A nanobody against a CENP-V/GFA domain-containing protein

The target is a CENP-V/GFA domain-containing protein from Cystobacterineae.

Target sequence, possibly one domain of the protein: MPEKNDVIRTATCACGQVELEGRGPPIIHVECFCDDCQEGGRRIEALPNAPSPRGPLGGTDFLLYRKDRLRVSRGESLLSGFKLKDASETRRLVATCCNSGMFMDMGPGPHWYSVYGNRFTGELPPLELRTCTRFKPAGVELPKDVPNHPSFLSVRFMTKLFLAWIPMLLKR

Starting nanobody, numbered sequentially rather than by an antibody scheme: QLQLVESGGGLVQAGGSMRLSCAASGSITGDFMGWHRQAPGKQRELVAAIFFDVAAYDDSVKGRFTISRDNTKNTVYLQMNSLKVEDTAVYYCARADLLFSSFDYWGQGTQVTVSS

Nothing here has been measured, and all structures and outcomes are computed predictions.

1. What does F32L, in the binder's CDR1, do? The starting design has no reliable placement on the target, so F32 has no contacts to speak of. Predicted binding is essentially unchanged, and the start remains the working design. In the mutant, L32 lies against the target's F162 and W165, but trading an aromatic ring for a smaller hydrophobic group brings no clear benefit.

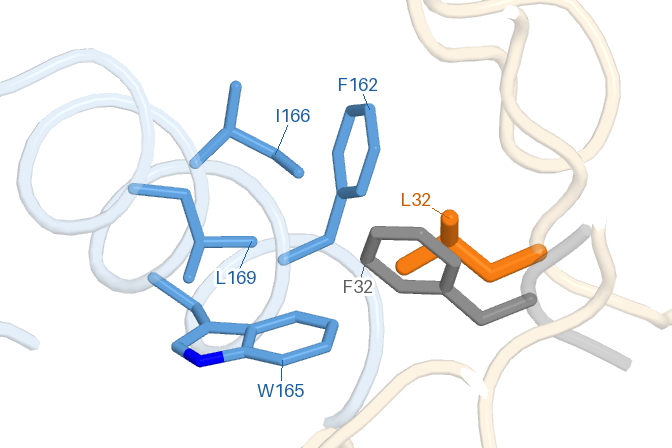
F32L is shown with the old side chain in gray, the new one in orange, and target residues F162, W165, I166 and L169 in blue. Throughout, dashed lines are the polar contacts of just the one model drawn; some don't hold up in repeat predictions, and the text doesn't count them.

2. What about F100R, which puts a positive charge in CDR3? The partners of F100 are likewise unknown. Computed binding goes up sharply, and this mutant becomes the working design. R100 only grazes the target's loop residues G109 and P110, too little to explain so large a gain. Perhaps the position is mostly exposed to water, where arginine is more comfortable than phenylalanine, and the change lets the rest of CDR3 settle.

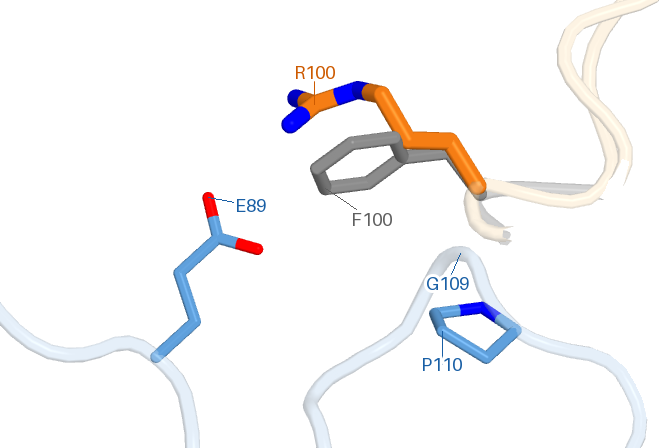
F100R is shown with target residues E89, G109 and P110.

3. How do S101L and S102G fare together? In CDR3, S101 rests against the target's P110, H111 and W165 and hydrogen-bonds to both the backbone and the side chain of H111, while S102 just brushes W165. The mutant ranks far worse and is set aside. It has no dependable position on the target. Leucine lacks serine's hydroxyl and glycine makes a loop more flexible, but this pair cannot tell us which matters.

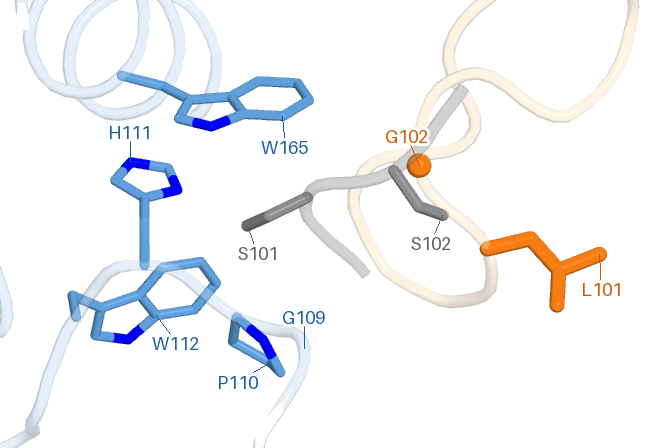
S101L and S102G are laid onto the earlier design's pose, beside target residues P110, H111 and W165.

4. What follows from combining D58E in CDR2 with L99Y in CDR3? D58 touches the target's L170, and L99 its helical residue M158. Predicted binding is greatly reduced, so neither substitution is kept. E58 still meets L170, whereas Y99 contacts the target's W112 in place of M158. The larger ring may not fit where leucine sits, although the two substitutions are not separated here.

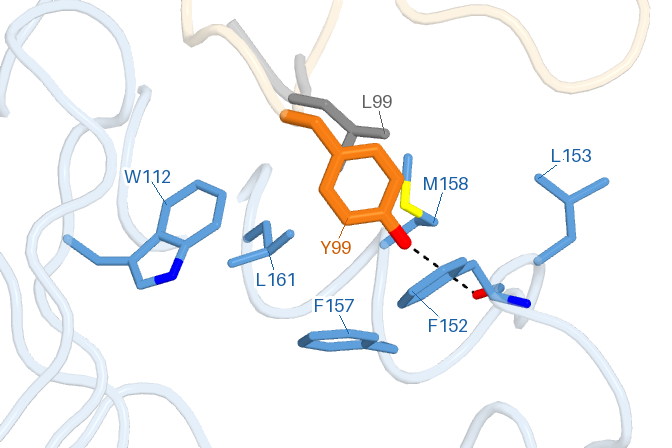
L99Y is shown among target residues including W112, F152 and M158.

5. And if S101L is made alone? It replaces the serine that hydrogen-bonds to the target's H111 and also contacts P110 and W165. Computed binding goes down steeply, and S101 stays. The binder again has no reliable placement, so this substitution is enough to cause a large loss without S102G. The missing hydroxyl, the added bulk or both could be responsible.

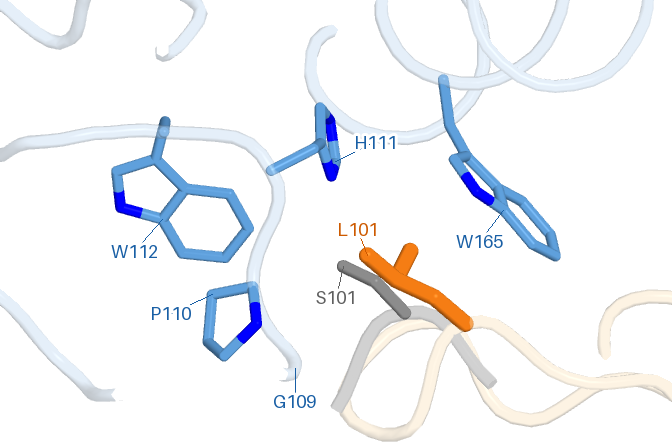
S101L is shown with target residues G109, P110, H111, W112 and W165.

6. How does S101P compare, with a compact ring taking over from serine beside the target's P110, H111 and W165? It is expected to hurt badly and is not carried forward. No trustworthy arrangement of the complex emerges. Proline is smaller than leucine, but it restricts the backbone and has neither a hydroxyl nor a backbone NH. Lost hydrogen bonding to H111 is the simplest reading that covers both replacements.

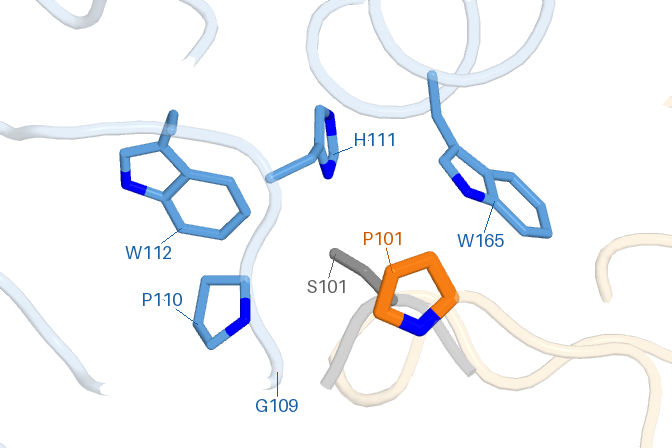
S101P appears beside the target's G109 to W112 segment and W165.

7. What happens with F32R in CDR1 plus F51L in CDR2? In the working design, F32 lies on the target's F162, W165 and I166, and F51 on its M158, T159 and F162. This mutant ranks much worse, and both phenylalanines remain. It cannot be placed on the target with any certainty. A charge may be unwelcome on this largely hydrophobic helical surface, and leucine may cover it less well than a ring, but the blame cannot be divided.

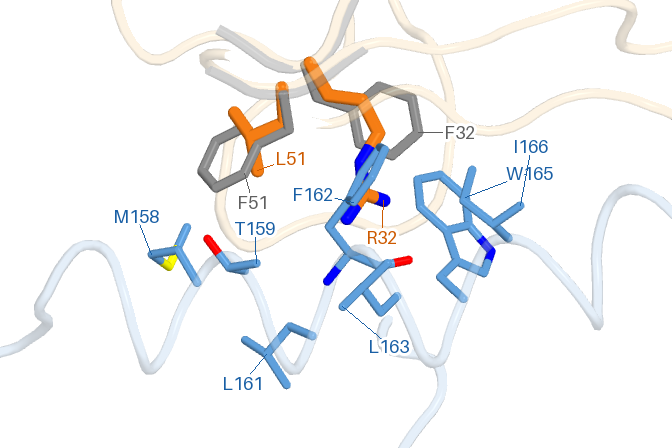
F32R and F51L are laid onto the earlier design's pose, near target residues M158, T159, F162, W165 and I166.

8. What is the effect of S102R, at a serine that makes only glancing contact with the target's W165? Predicted binding is improved, and R102 joins R100 in the working design. The arginine hardly touches W165 either, so direct contacts do not account for the gain. A longer-range effect of charge, or a change in how CDR3 holds its shape, is possible.

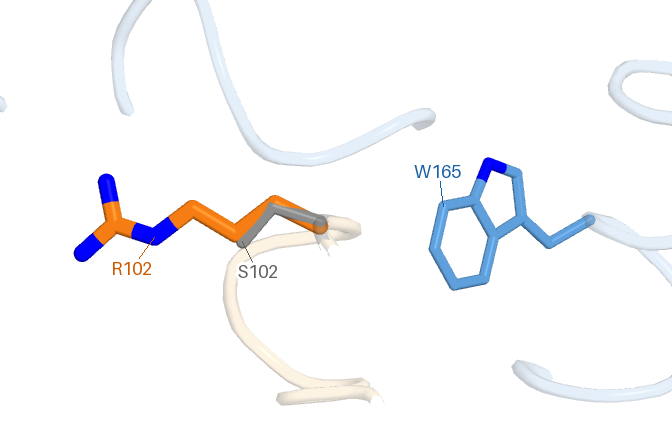
S102R is shown next to target residue W165.

9. With arginine now on both sides, how does S101L behave? S101 still contacts the target's P110, H111 and W165, with its hydrogen bonds to H111 intact. Computed binding falls a long way, and the serine is retained. This time the mutant does take up a defined position: L101 meets the target's H111, W112 and W165, and its backbone hydrogen-bonds to W165. Elsewhere, the binder's L46 and A49 take over from F32 at the target's I166, and the binder's L98 loses the target's F162 and W165. The rearranged contacts apparently cannot make up for the lost bonds to H111.

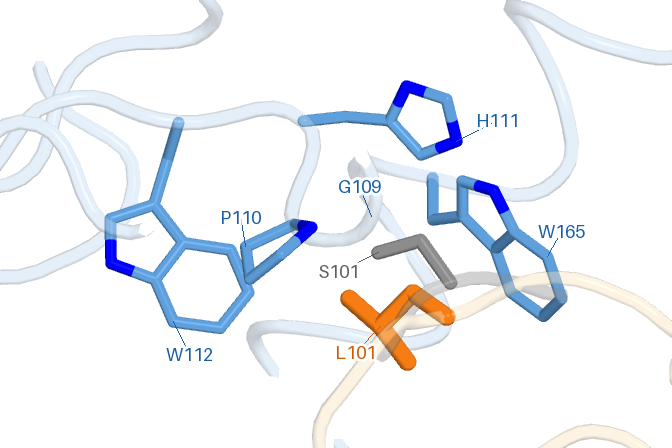
S101L is drawn with target residues P110, H111, W112 and W165.

10. What comes of A96I, which enlarges a CDR3 alanine lying against the target's W165? The mutant ranks worse, so A96 stays. I96 still touches W165, but the binder's F32 leaves the target's W165 and I166 for M158, while the binder's L46 picks up I166. The branched side chain probably crowds this spot and displaces neighboring contacts.

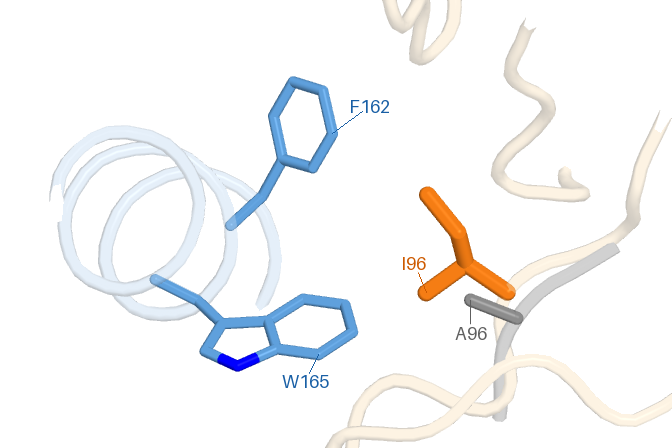
A96I is shown with target residues F162 and W165.

11. What does L99F do, where the leucine now sits against the target's F152 and M158? Predicted binding is strongly reduced, and the leucine is kept. F99 holds on to F152 but exchanges M158 for the target's W112, and the binder's F103 loses the target's L169. Tyrosine made the same exchange in mutant 4. Since phenylalanine has no hydroxyl, the trouble seems to be the size and flat shape of the ring.

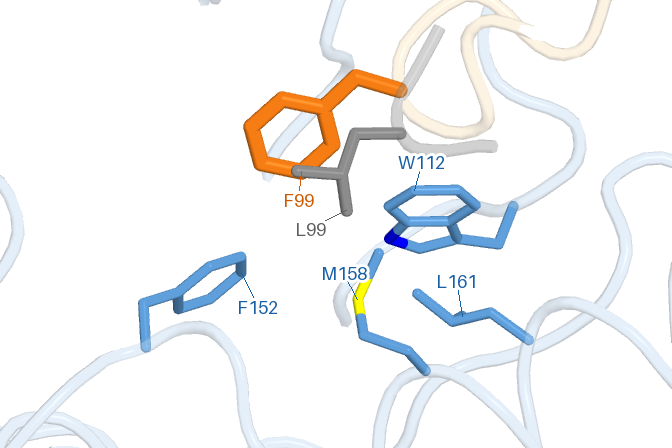
L99F appears with target residues W112, F152, M158 and L161.

12. What if R102D reverses the charge of the arginine that skims the target's W165? This is expected to hurt, and the working design keeps R102. D102 makes the same marginal contact, so packing offers no explanation. Arginine ranks above both serine and aspartate here, which suggests a preference for positive charge or for a longer side chain.

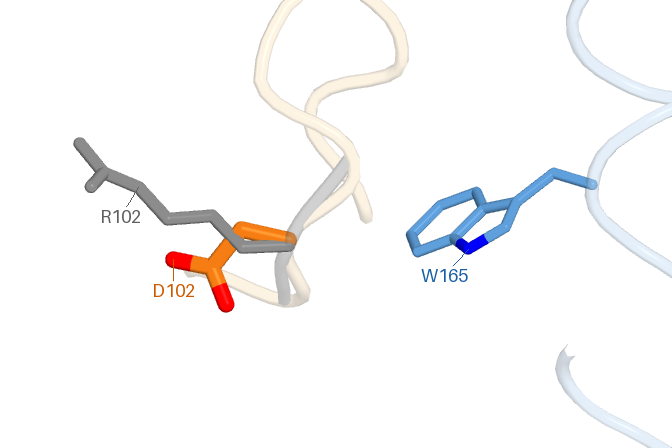
R102D is shown beside target residue W165.

13. How does the binder respond to D53T, which removes a negative charge from CDR2? D53 has no consistent partner on the target. Computed binding stays about level, and the substitution is not adopted. T53 finds no lasting partner either, so the position probably contributes little to the interface.

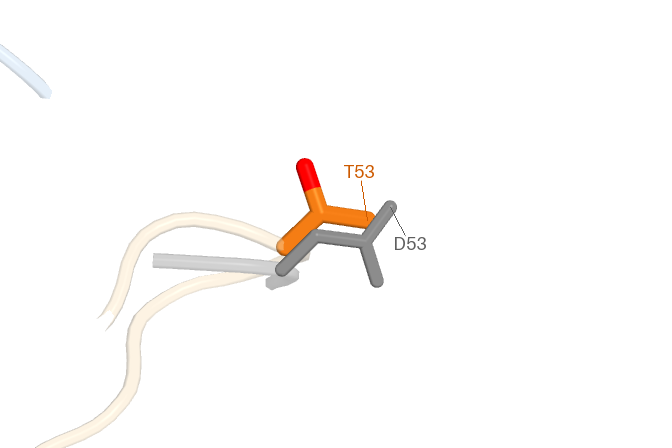
D53T is shown with no target residue close enough to be drawn.

14. What about F51H, a more polar ring in place of the one covering the target's M158, T159 and F162? Predicted binding is reduced, and F51 remains. H51 reaches the same residues, but other contacts shift. The binder's F32 moves from the target's W165 and I166 to M158, the binder's L46 and A49 gain I166, and its F103 loses the target's L169. Histidine likely pays a higher price for leaving water, a reminder that the same neighbors need not mean an equally favorable interaction.

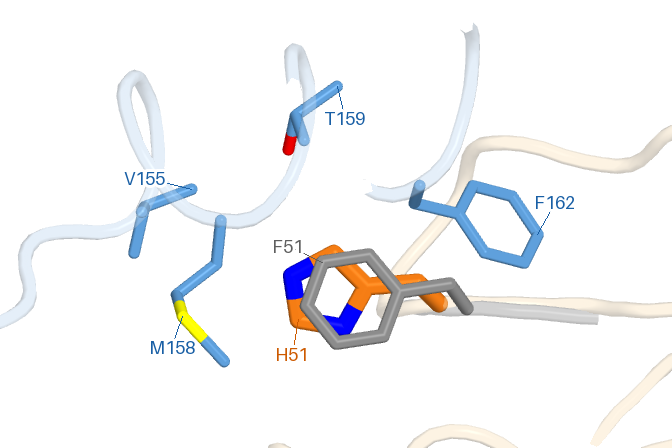
F51H is shown with target residues V155, M158, T159 and F162.

15. What results when F32A and F52Q remove two rings at once? F32 contacts the target's F162, W165 and I166, and F52, in CDR2, its V155. The mutant ranks better and becomes the working design. A32 keeps only F162, and Q52 stays on V155. The binder's framework residue E45 gains a salt bridge to the target's K171, and the binder's L46 and A49 reach I166 as its A56 lets go. Its L98 also loses the target's L161. Less bulk may let the framework settle closer, though neither substitution can be credited alone.

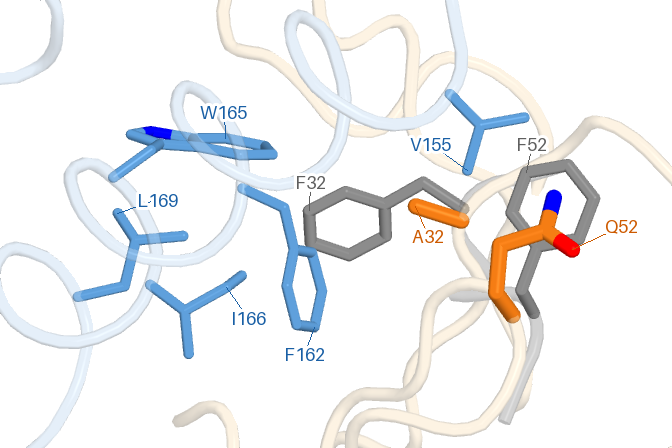
F32A and F52Q are shown with target residues V155, F162, W165, I166 and L169.

The best design of the series carries F32A, F52Q, F100R and S102R. It ranks far better than the start, and its interface is predicted with confidence.

Final nanobody: QLQLVESGGGLVQAGGSMRLSCAASGSITGDAMGWHRQAPGKQRELVAAIFQDVAAYDDSVKGRFTISRDNTKNTVYLQMNSLKVEDTAVYYCARADLLRSRFDYWGQGTQVTVSS

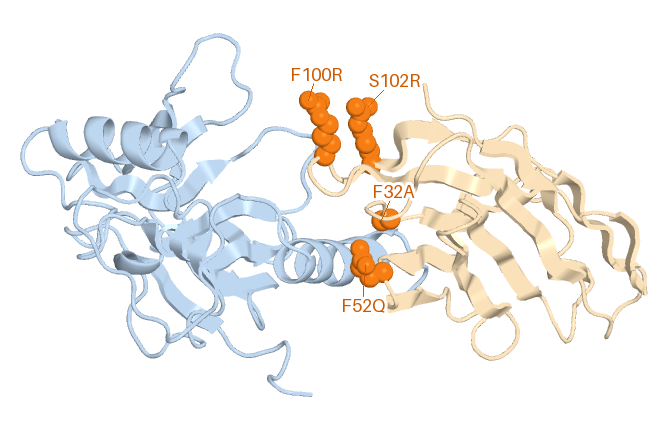
The whole final complex is shown with the target in pale blue, the binder in pale orange, and side chains that differ from the start as orange spheres.

So what does this target want from a binder? The predictions favor hydrophobic cover for its helical surface around M158, F162, W165, I166 and L169, supplied by the binder's L46, A49, F51, V54, A96, L98, L99 and F103. Fit appears to count for more than size, with phenylalanine preferred at 51, alanine at 96 and leucine at 99. Rings are not needed at 32 and 52, where alanine and glutamine are favored as a pair.

Beside that surface, the predictions favor serine at binder position 101, hydrogen-bonded to the target's H111, and arginines at 100 and 102, although these scarcely touch the target. The modelled salt bridge from the binder's E45 to the target's K171 may add support, but no substitution tests it. The changes to avoid, because they are expected to hurt, are leucine or proline at 101, an aromatic ring at 99, branched bulk at 96, a polar ring at 51, aspartate at 102, and arginine at 32 combined with leucine at 51.